The target was a ribbon-helix-helix protein (CopG domain-containing) from Cyanobacteriota.

Target sequence: MAKKETVDKVKLSLEIPVEINERLEQMAKELGSTKSDVLRRALALTEAAHQARKQNKIVGVLNQDMQLEKEFIGI

Starting binder sequence: NNKRKKKLKKRLEKLKKAIERILQNFESFGIDDDIIFIMILALIALFEMAEEEEDLEEKEKILDRAERLAKIIEEMMEEAAQ

A model of the two together, with the target as the first chain:
């Protein structure tokens, strides 16, 4: 197996390590979408969470019994 | 204003290097935190938006947001690495 490490770019102006790009590609594949769309979704989610925190709401993950399983802190 | 455009380009280049440093540190510290990863993706999106924005006032607003997010990410990564 070739040892060559390739730095993949989402665009030519920013270098993204191969492992991180592979994770991004996997997310795009699971969503049936593109890497650019995954990036835009990440931004939208981050901003929505920030706005919720400004409104004194909690942002987190609920289990199926509607119990807070994890709270996102710092966002 | 050619002077403002030149300053914003310089800020954009500094942000690019900060993002590349964040990515390298995220990988080398072995940080396994989905929230930090999502925030890094959001930062990449802001950087690309700032690069493409031609309105200097809007470009500066995007850069302001990106620089603040980068600082938060770095702080979260430092705590996670402890």
């Amino acid at each position: 197996m070739a040892k060559k490490e390739t730095v993949d770019k989402v665009k030519l102006s920013l270098e993204i390590p191969v492992e991180i790009n592979e994770r991004l590609e996997q997310m795009a594949k699971e969503l049936g979408s593109t890497k650019s769309d995954v990036l835009r979704r990440a931004l939208a989610l981050t901003e929505a969470a920030h706005q919720a925190r400004k409104q004194n709401k909690i942002v987190g993950v609920l289990n199926q019994d509607m119990q807070l399983e994890k709270e996102f802190i710092g966002i | 204003n050619n002077k403002r455009k030149k300053k914003l380009k310089k800020r954009l280049e500094k942000l690019k290097k900060a993002i590349e440093r964040i990515l390298q540190n995220f990988e080398s510290f072995g940080i396994d935190d989905d929230i930090i990863f999502i925030m890094i993706l959001a930062l990449i999106a802001l950087f690309e938006m700032a690069e493409e924005e031609e309105d200097l006032e809007e470009k500066e607003k995007i850069l302001d947001r990106a620089e603040r997010l980068a600082k938060i990410i770095e702080e979260m990564m430092e705590e996670a690495a402890q």

Nothing was tested at the bench, so all structures and effects on binding are a model's predictions.

## Mutant 1: positions 34, 39 and 41

Changing the binder's aspartate 34 to glutamine, methionine 39 to serine and leucine 41 to phenylalanine, all in helix 2, was computed to be strongly unfavorable. Neutral Gln34 lost the salt bridge to target Arg23, and short Ser39 only grazed target Ile75, where methionine had rested. Phe41 still met target Leu24, Met27 and Leu39 but traded Ala42 for Val38. The starting sequence remained the working design.

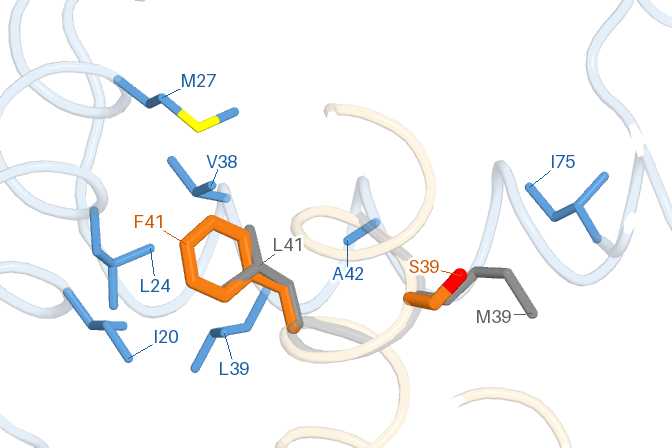
Leucine 41 to phenylalanine and methionine 39 to serine near target Leu24, Met27, Leu39 and Ile75, with old side chains gray, new ones orange and target residues blue. In every panel, a dashed line is a polar contact in that particular model; the text goes by what most predictions agree on, which may be fewer bonds.

## Mutant 2: positions 23, 34 and 37

Leucine 23 to glutamate, aspartate 34 to glutamate and phenylalanine 37 to glutamine were together computed to be very unfavorable, and the binder could not be placed reliably. Its Leu23 had covered target Ile16, Pro17 and Ile20, while Phe37 had covered Ile20, Arg23 and Met27. Polar replacements probably suited this largely hydrophobic surface poorly.

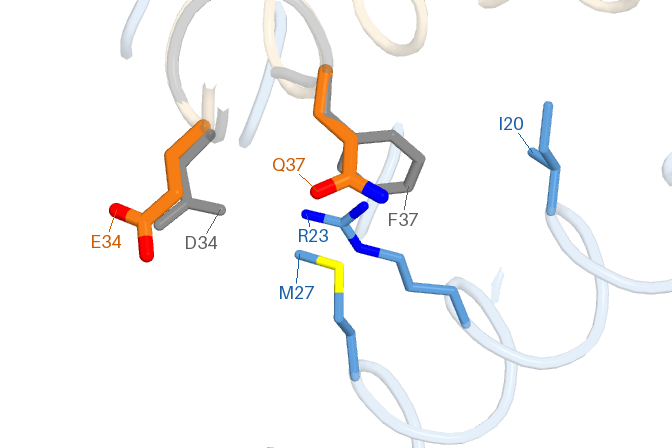
Phenylalanine 37 to glutamine and aspartate 34 to glutamate, overlaid on the working design's pose near target Ile20, Arg23 and Met27.

## Mutant 3: positions 20 and 23

In helix 1, glutamate 20 to glutamine with leucine 23 to isoleucine was computed to be unfavorable. Gln20 removed a like-charge pairing with target Glu15 but lost the hydrogen bond to its backbone. Ile23 kept target Pro17 and let go of Ile16 and Ile20, perhaps because isoleucine branches closer to the backbone than leucine does.

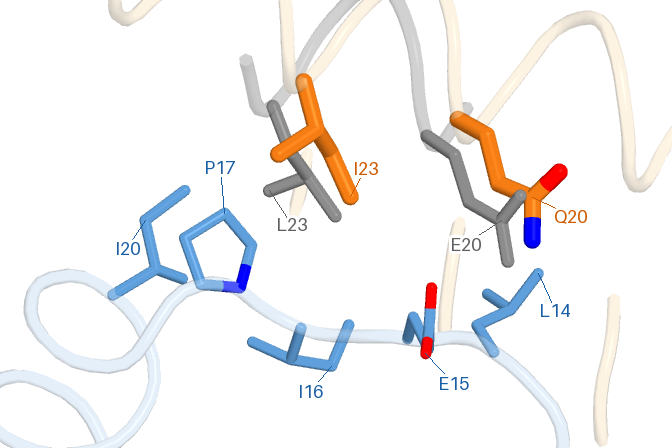
Leucine 23 to isoleucine and glutamate 20 to glutamine beside target Glu15, Ile16, Pro17 and Ile20.

## Mutant 4: positions 20 and 42

Glutamate 20 to aspartate plus alanine 42 to threonine was computed to be markedly unfavorable. The shorter Asp20 lost the bond to the target's Glu15 backbone. Thr42 stayed against target Leu43 and Thr46, adding hydrogen bonds to Thr46 and the target's Ala42 backbone. However, binder Asp34, Ile38 and Ala45 all lost contacts, suggesting that helix 2 had been nudged out of place.

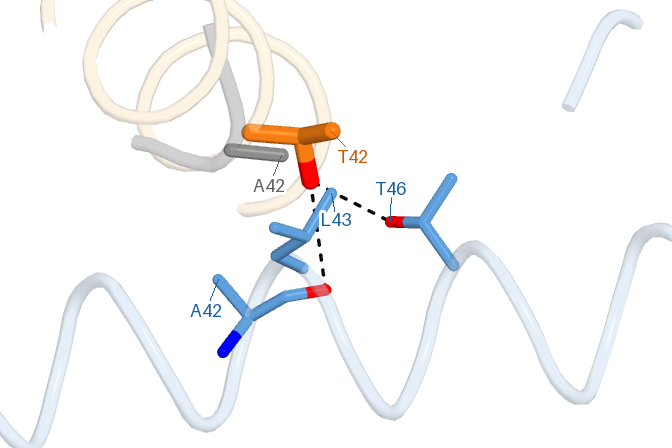
Alanine 42 to threonine against target Ala42, Leu43 and Thr46.

## Mutant 5: positions 19, 26 and 48

The combination of isoleucine 19 to glutamate, phenylalanine 26 to lysine and glutamate 48 to tryptophan was computed to be strongly unfavorable. The charged Glu19 and Lys26 gave up hydrophobic contacts with target Leu14 and Ile20, respectively, and binder Glu20 lost its backbone bond. Trp48 reached target Leu12 and Leu39, but this apparently could not offset a loosened helix 1.

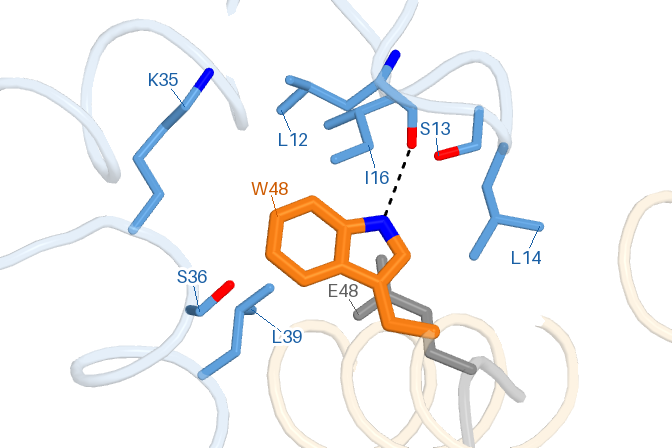
Glutamate 48 to tryptophan among target Leu12, Leu14 and Leu39.

## Mutant 6: positions 16, 37 and 38

Lysine 16 to asparagine, phenylalanine 37 to glutamate and isoleucine 38 to tyrosine gave a mutant computed to be highly unfavorable, with no dependable binding geometry. Lys16 had bonded to the target's Ser13 backbone, and Ile38 had touched target Ala42. Shortening the first, enlarging the second and putting a charge in place of the Phe37 ring could each have contributed.

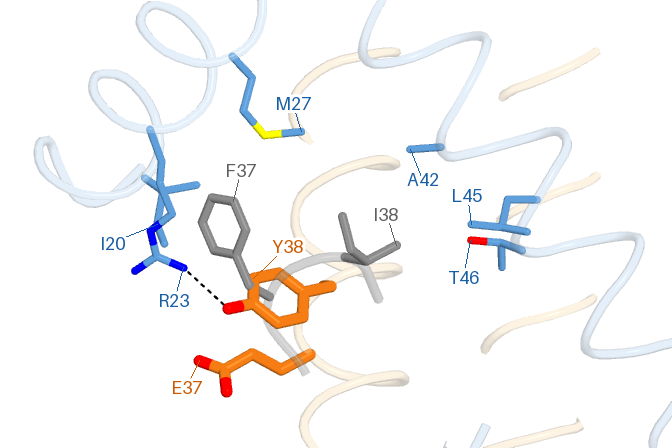
Isoleucine 38 to tyrosine and phenylalanine 37 to glutamate near target Ile20, Arg23, Met27 and Ala42.

## Mutant 7: positions 41, 42 and 44

Leucine 41 to threonine, alanine 42 to phenylalanine and isoleucine 44 to leucine were computed to be sharply unfavorable as a set. The complex became uncertain. Threonine would offer less hydrophobic surface to target Leu24, Met27 and Leu39, and phenylalanine might crowd target Leu43 and Thr46. Leu44 reshaped a side chain that had spanned target Leu14 and Leu39.

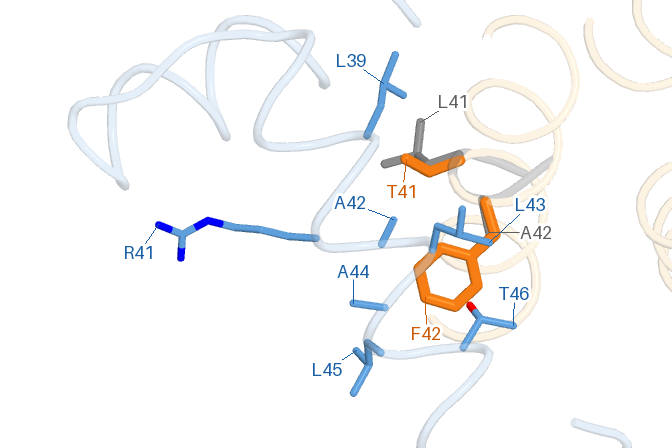
Leucine 41 to threonine and alanine 42 to phenylalanine, superimposed on the working design's pose by target Leu39, Leu43 and Thr46.

## Mutant 8: positions 42 and 45

Mutating alanine 42 to isoleucine and alanine 45 to isoleucine was computed to be very unfavorable, and no trustworthy pose emerged. Both alanines had lain against target Leu43, on successive turns of helix 2. Isoleucine is hydrophobic too, so the likelier difficulty was fitting branched bulk at one or both sites.

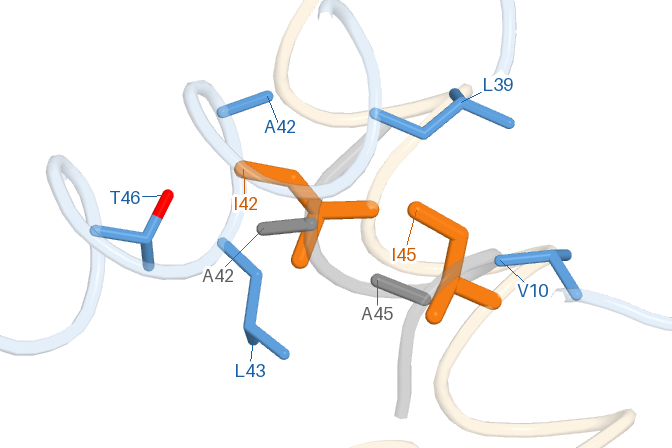
Alanine 42 to isoleucine and alanine 45 to isoleucine facing target Leu39, Leu43 and Thr46.

## Mutant 9: positions 23 and 42

Leucine 23 to phenylalanine, paired with alanine 42 to leucine, was computed to be strongly unfavorable. The model could not settle on a placement. Both mutations enlarged side chains already touching the target, near Pro17 and Leu43 respectively, so crowding was a plausible cause.

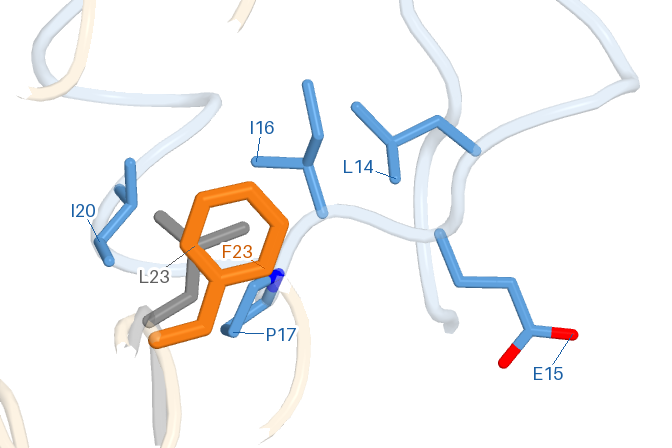
Leucine 23 to phenylalanine, set onto the working design's pose beside target Ile16, Pro17 and Ile20.

## Mutant 10: positions 37, 42 and 45

Phenylalanine 37 to glutamate, alanine 42 to threonine and alanine 45 to tyrosine were jointly computed to be highly unfavorable, again leaving the pose in doubt. The first two mutations had already appeared in unfavorable mutants, so this result said little about Tyr45, whose predecessor had touched target Leu39 and Leu43.

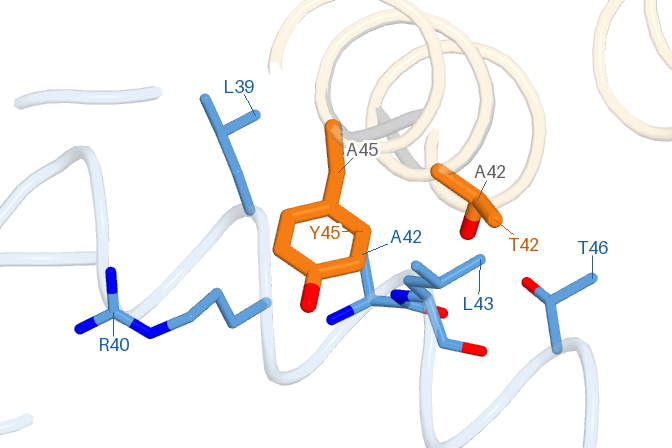
Alanine 42 to threonine and alanine 45 to tyrosine, overlaid on the working design's pose near target Leu39, Arg40, Leu43 and Thr46.

## Mutant 11: positions 23 and 48

A mutant carrying leucine 23 to histidine and glutamate 48 to leucine was computed to be unfavorable. The flatter, more polar His23 retained target Pro17 and Ile20 but not Ile16, and binder Glu20 lost its backbone bond. Leu48 merely brushed target Leu39, seemingly offering little in return.

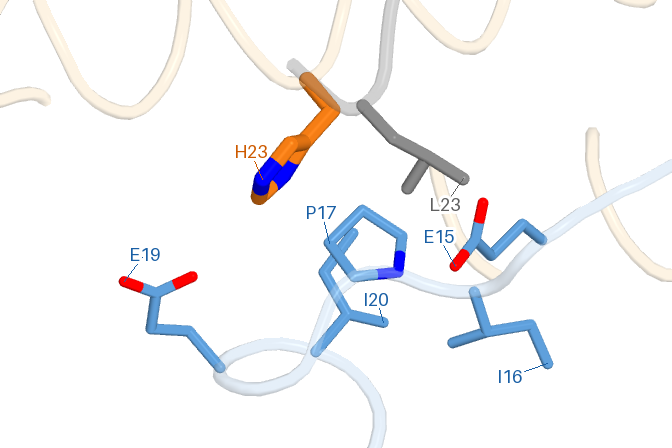
Leucine 23 to histidine next to target Ile16, Pro17 and Ile20.

## Mutant 12: positions 16, 37 and 52

Lysine 16 to valine, phenylalanine 37 to glutamate and glutamate 52 to proline were computed to be unfavorable overall. Val16 touched target Leu12 and Leu14 but lacked the bond to the Ser13 backbone. Glu37 lost the ring's hydrophobic contacts and hardly engaged target Arg23, despite their opposite charges. Pro52 had no lasting partner, and binder Glu20 again lost its backbone bond.

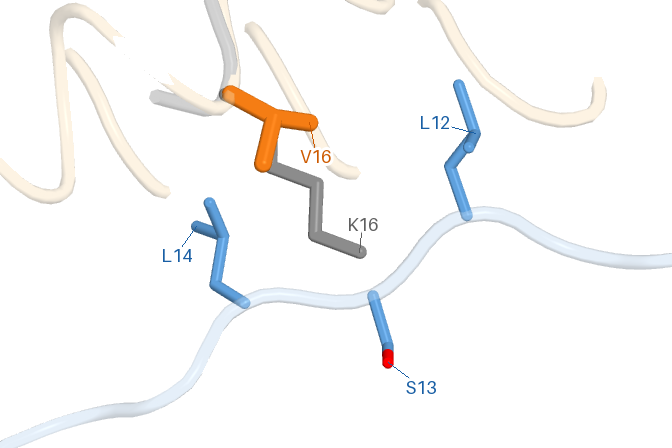
Lysine 16 to valine alongside target Leu12, Ser13 and Leu14.

## Mutant 13: positions 41 and 65

Leucine 41 to isoleucine with arginine 65 to methionine was computed to be severely unfavorable, and the binder's position became unreliable. Methionine could not sustain the salt bridge from helix 3 to target Glu47, while isoleucine altered a shape nested among target Leu24, Met27, Leu39 and Ala42. Their separate effects could not be distinguished.

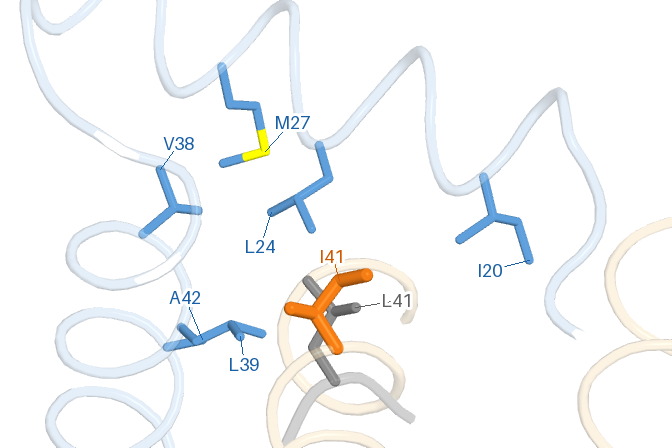
Leucine 41 to isoleucine amid target Leu24, Met27, Leu39 and Ala42.

## Mutant 14: positions 37, 38 and 42

Changing phenylalanine 37 to glutamine, isoleucine 38 to lysine and alanine 42 to serine was computed to be strongly unfavorable. No credible arrangement was found. All three mutations put polar groups on the hydrophobic face of helix 2, probably making it costlier to bury against the target. Serine is small, so bulk at position 42 was an unlikely explanation here.

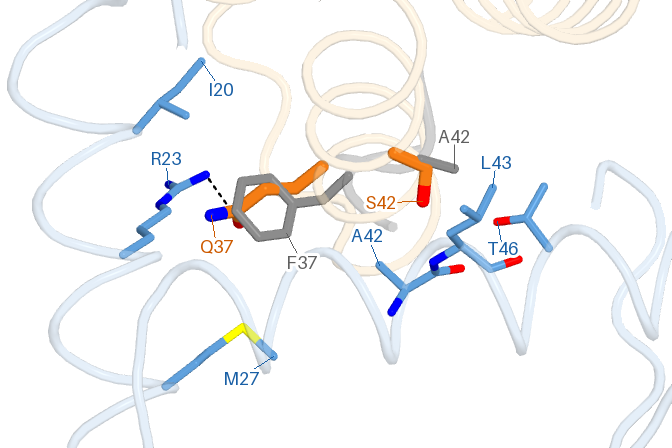
Alanine 42 to serine and phenylalanine 37 to glutamine near target Ile20, Met27, Leu43 and Thr46.

## Mutant 15: positions 41, 48 and 51

Leucine 41 to phenylalanine, glutamate 48 to aspartate and glutamate 51 to aspartate proved unfavorable in the computation. Phe41 held target Leu24 and Leu39 but lost Met27 and Ala42. Asp51 dropped the hydrogen bond to target Ser13, and Asp48 stayed peripheral. A new salt bridge between binder Asp34 and target Lys70 apparently did not compensate.

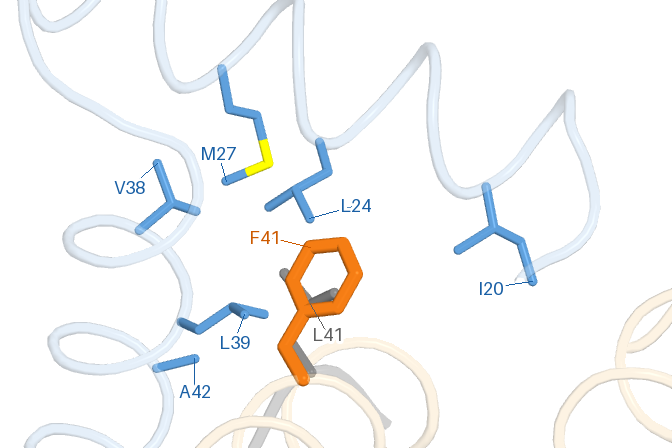
Leucine 41 to phenylalanine among target Leu24, Met27, Leu39 and Ala42.

## Mutant 16: positions 16, 52 and 65

Together, lysine 16 to glutamate, glutamate 52 to aspartate and arginine 65 to phenylalanine were computed to be unfavorable. Phe65 leaned on target Glu47 and His50 but could form no salt bridge. Glu16 kept target Leu14, while the bonds from binder positions 16 and 20 to the target backbone disappeared. Asp52 found no stable partner. The lost polar links may have outweighed the added packing.

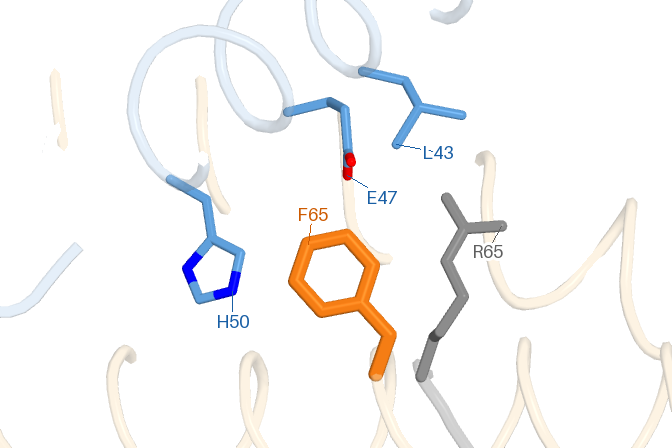
Arginine 65 to phenylalanine by target Leu43, Glu47 and His50.

## Mutant 17: positions 27 and 45

Glutamate 27 to valine with alanine 45 to tyrosine was computed to be favorable. Val27 removed a negative charge near target Glu19, kept Pro17 and added a hydrophobic contact with Ile20. Tyr45 retained target Leu39 and Leu43 and extended to Arg40, so this site had room for a ring.

Binder Asp34 lost its salt bridge and Met49 its contact with target Leu43, losses that were evidently tolerable. Neither mutation was tried alone, and both were carried into the new working design.

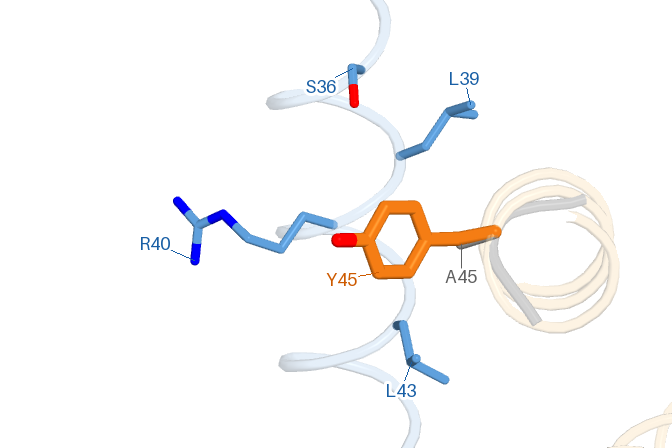
Alanine 45 to tyrosine beside target Leu39, Arg40 and Leu43.

## Mutant 18: positions 19, 39 and 51

Adding isoleucine 19 to valine, methionine 39 to glutamine and glutamate 51 to asparagine was computed to be favorable. Val19 preserved the contact with target Leu14. Met39 had only skimmed the target in the working design, whereas Gln39 formed a hydrogen bond to target His50. Asn51 exchanged a bond to target Ser13 for one to the Leu12 backbone and nestled against Lys11 and Leu12.

Binder Lys16 released target Ser13 and Leu14, but binder Met76 gained target Gly74. The new amide bonds plausibly helped, although no mutation was isolated. This mutant became the working design.

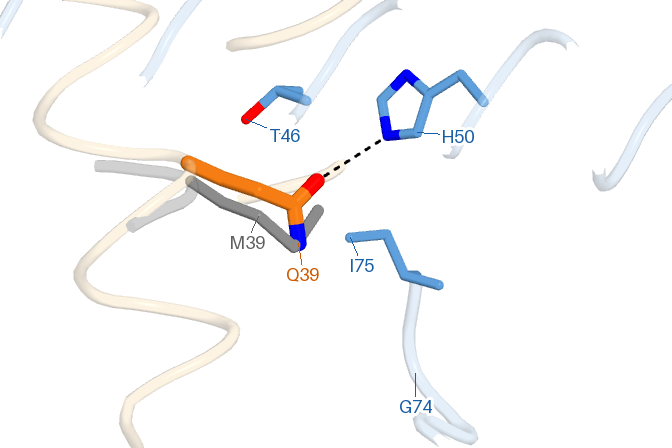
Methionine 39 to glutamine near target Thr46, His50, Gly74 and Ile75.

## Mutant 19: positions 27, 34 and 41

Valine 27 to arginine, aspartate 34 to glutamate and leucine 41 to isoleucine were computed to be unfavorable. Arg27 formed a salt bridge with target Glu19 but surrendered Pro17 and Ile20. Glu34 remained at the fringe of target Arg23, and Ile41 lost target Met27. An added charge pair seemingly could not repay the lost hydrophobic packing.

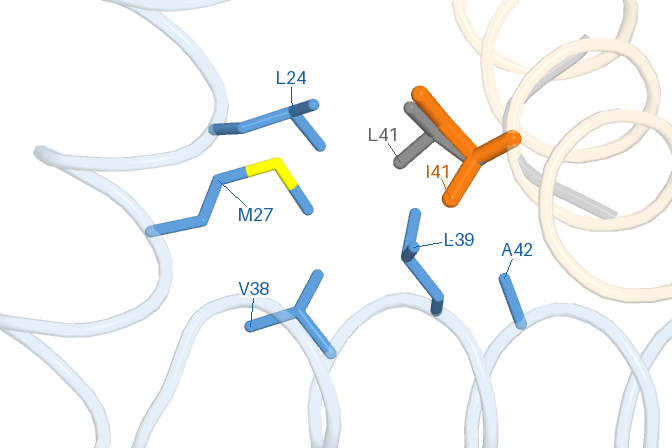
Leucine 41 to isoleucine surrounded by target Leu24, Met27, Leu39 and Ala42.

## What the predictions favored

Mutant 18 was the best design overall. It differed from the start by Val19, Val27, Gln39, Tyr45 and Asn51, and its interface was predicted with confidence.

Final binder sequence: NNKRKKKLKKRLEKLKKAVERILQNFVSFGIDDDIIFIQILALIYLFEMANEEEDLEEKEKILDRAERLAKIIEEMMEEAAQ

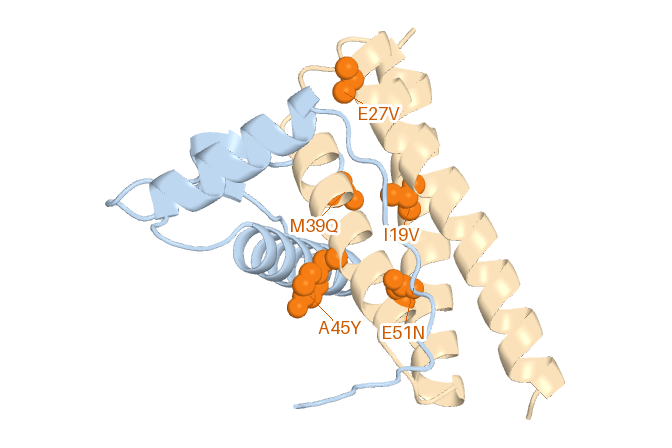
The final complex, with the target pale blue, the binder pale orange and side chains differing from the start as orange spheres.

The predictions favored a closely fitted hydrophobic core, though mutations always came in groups, so individual preferences remained inferences. Binder Leu41 filled the hollow formed by target Leu24, Met27, Leu39 and Ala42, and binder Ala42 sat against target Leu43 and Thr46. Every mutant that changed either was unfavorable, as was every one that replaced Leu23 or Phe37. Aliphatic side chains at binder positions 19, 23, 27 and 44 covered the target's Leu14 to Ile20 stretch, while Tyr45 lay across target Leu39, Arg40 and Leu43.

Around this core, the predictions favored polar side chains of suitable reach: binder Glu20 and Asn51 for the target's Glu15 and Leu12 backbones, Gln39 for target His50, and Arg65 for target Glu47. They argued against added bulk or polarity at binder position 42, polar replacements for Phe37, reshaping Leu23 or Leu41, and trading hydrophobic contacts for a salt bridge.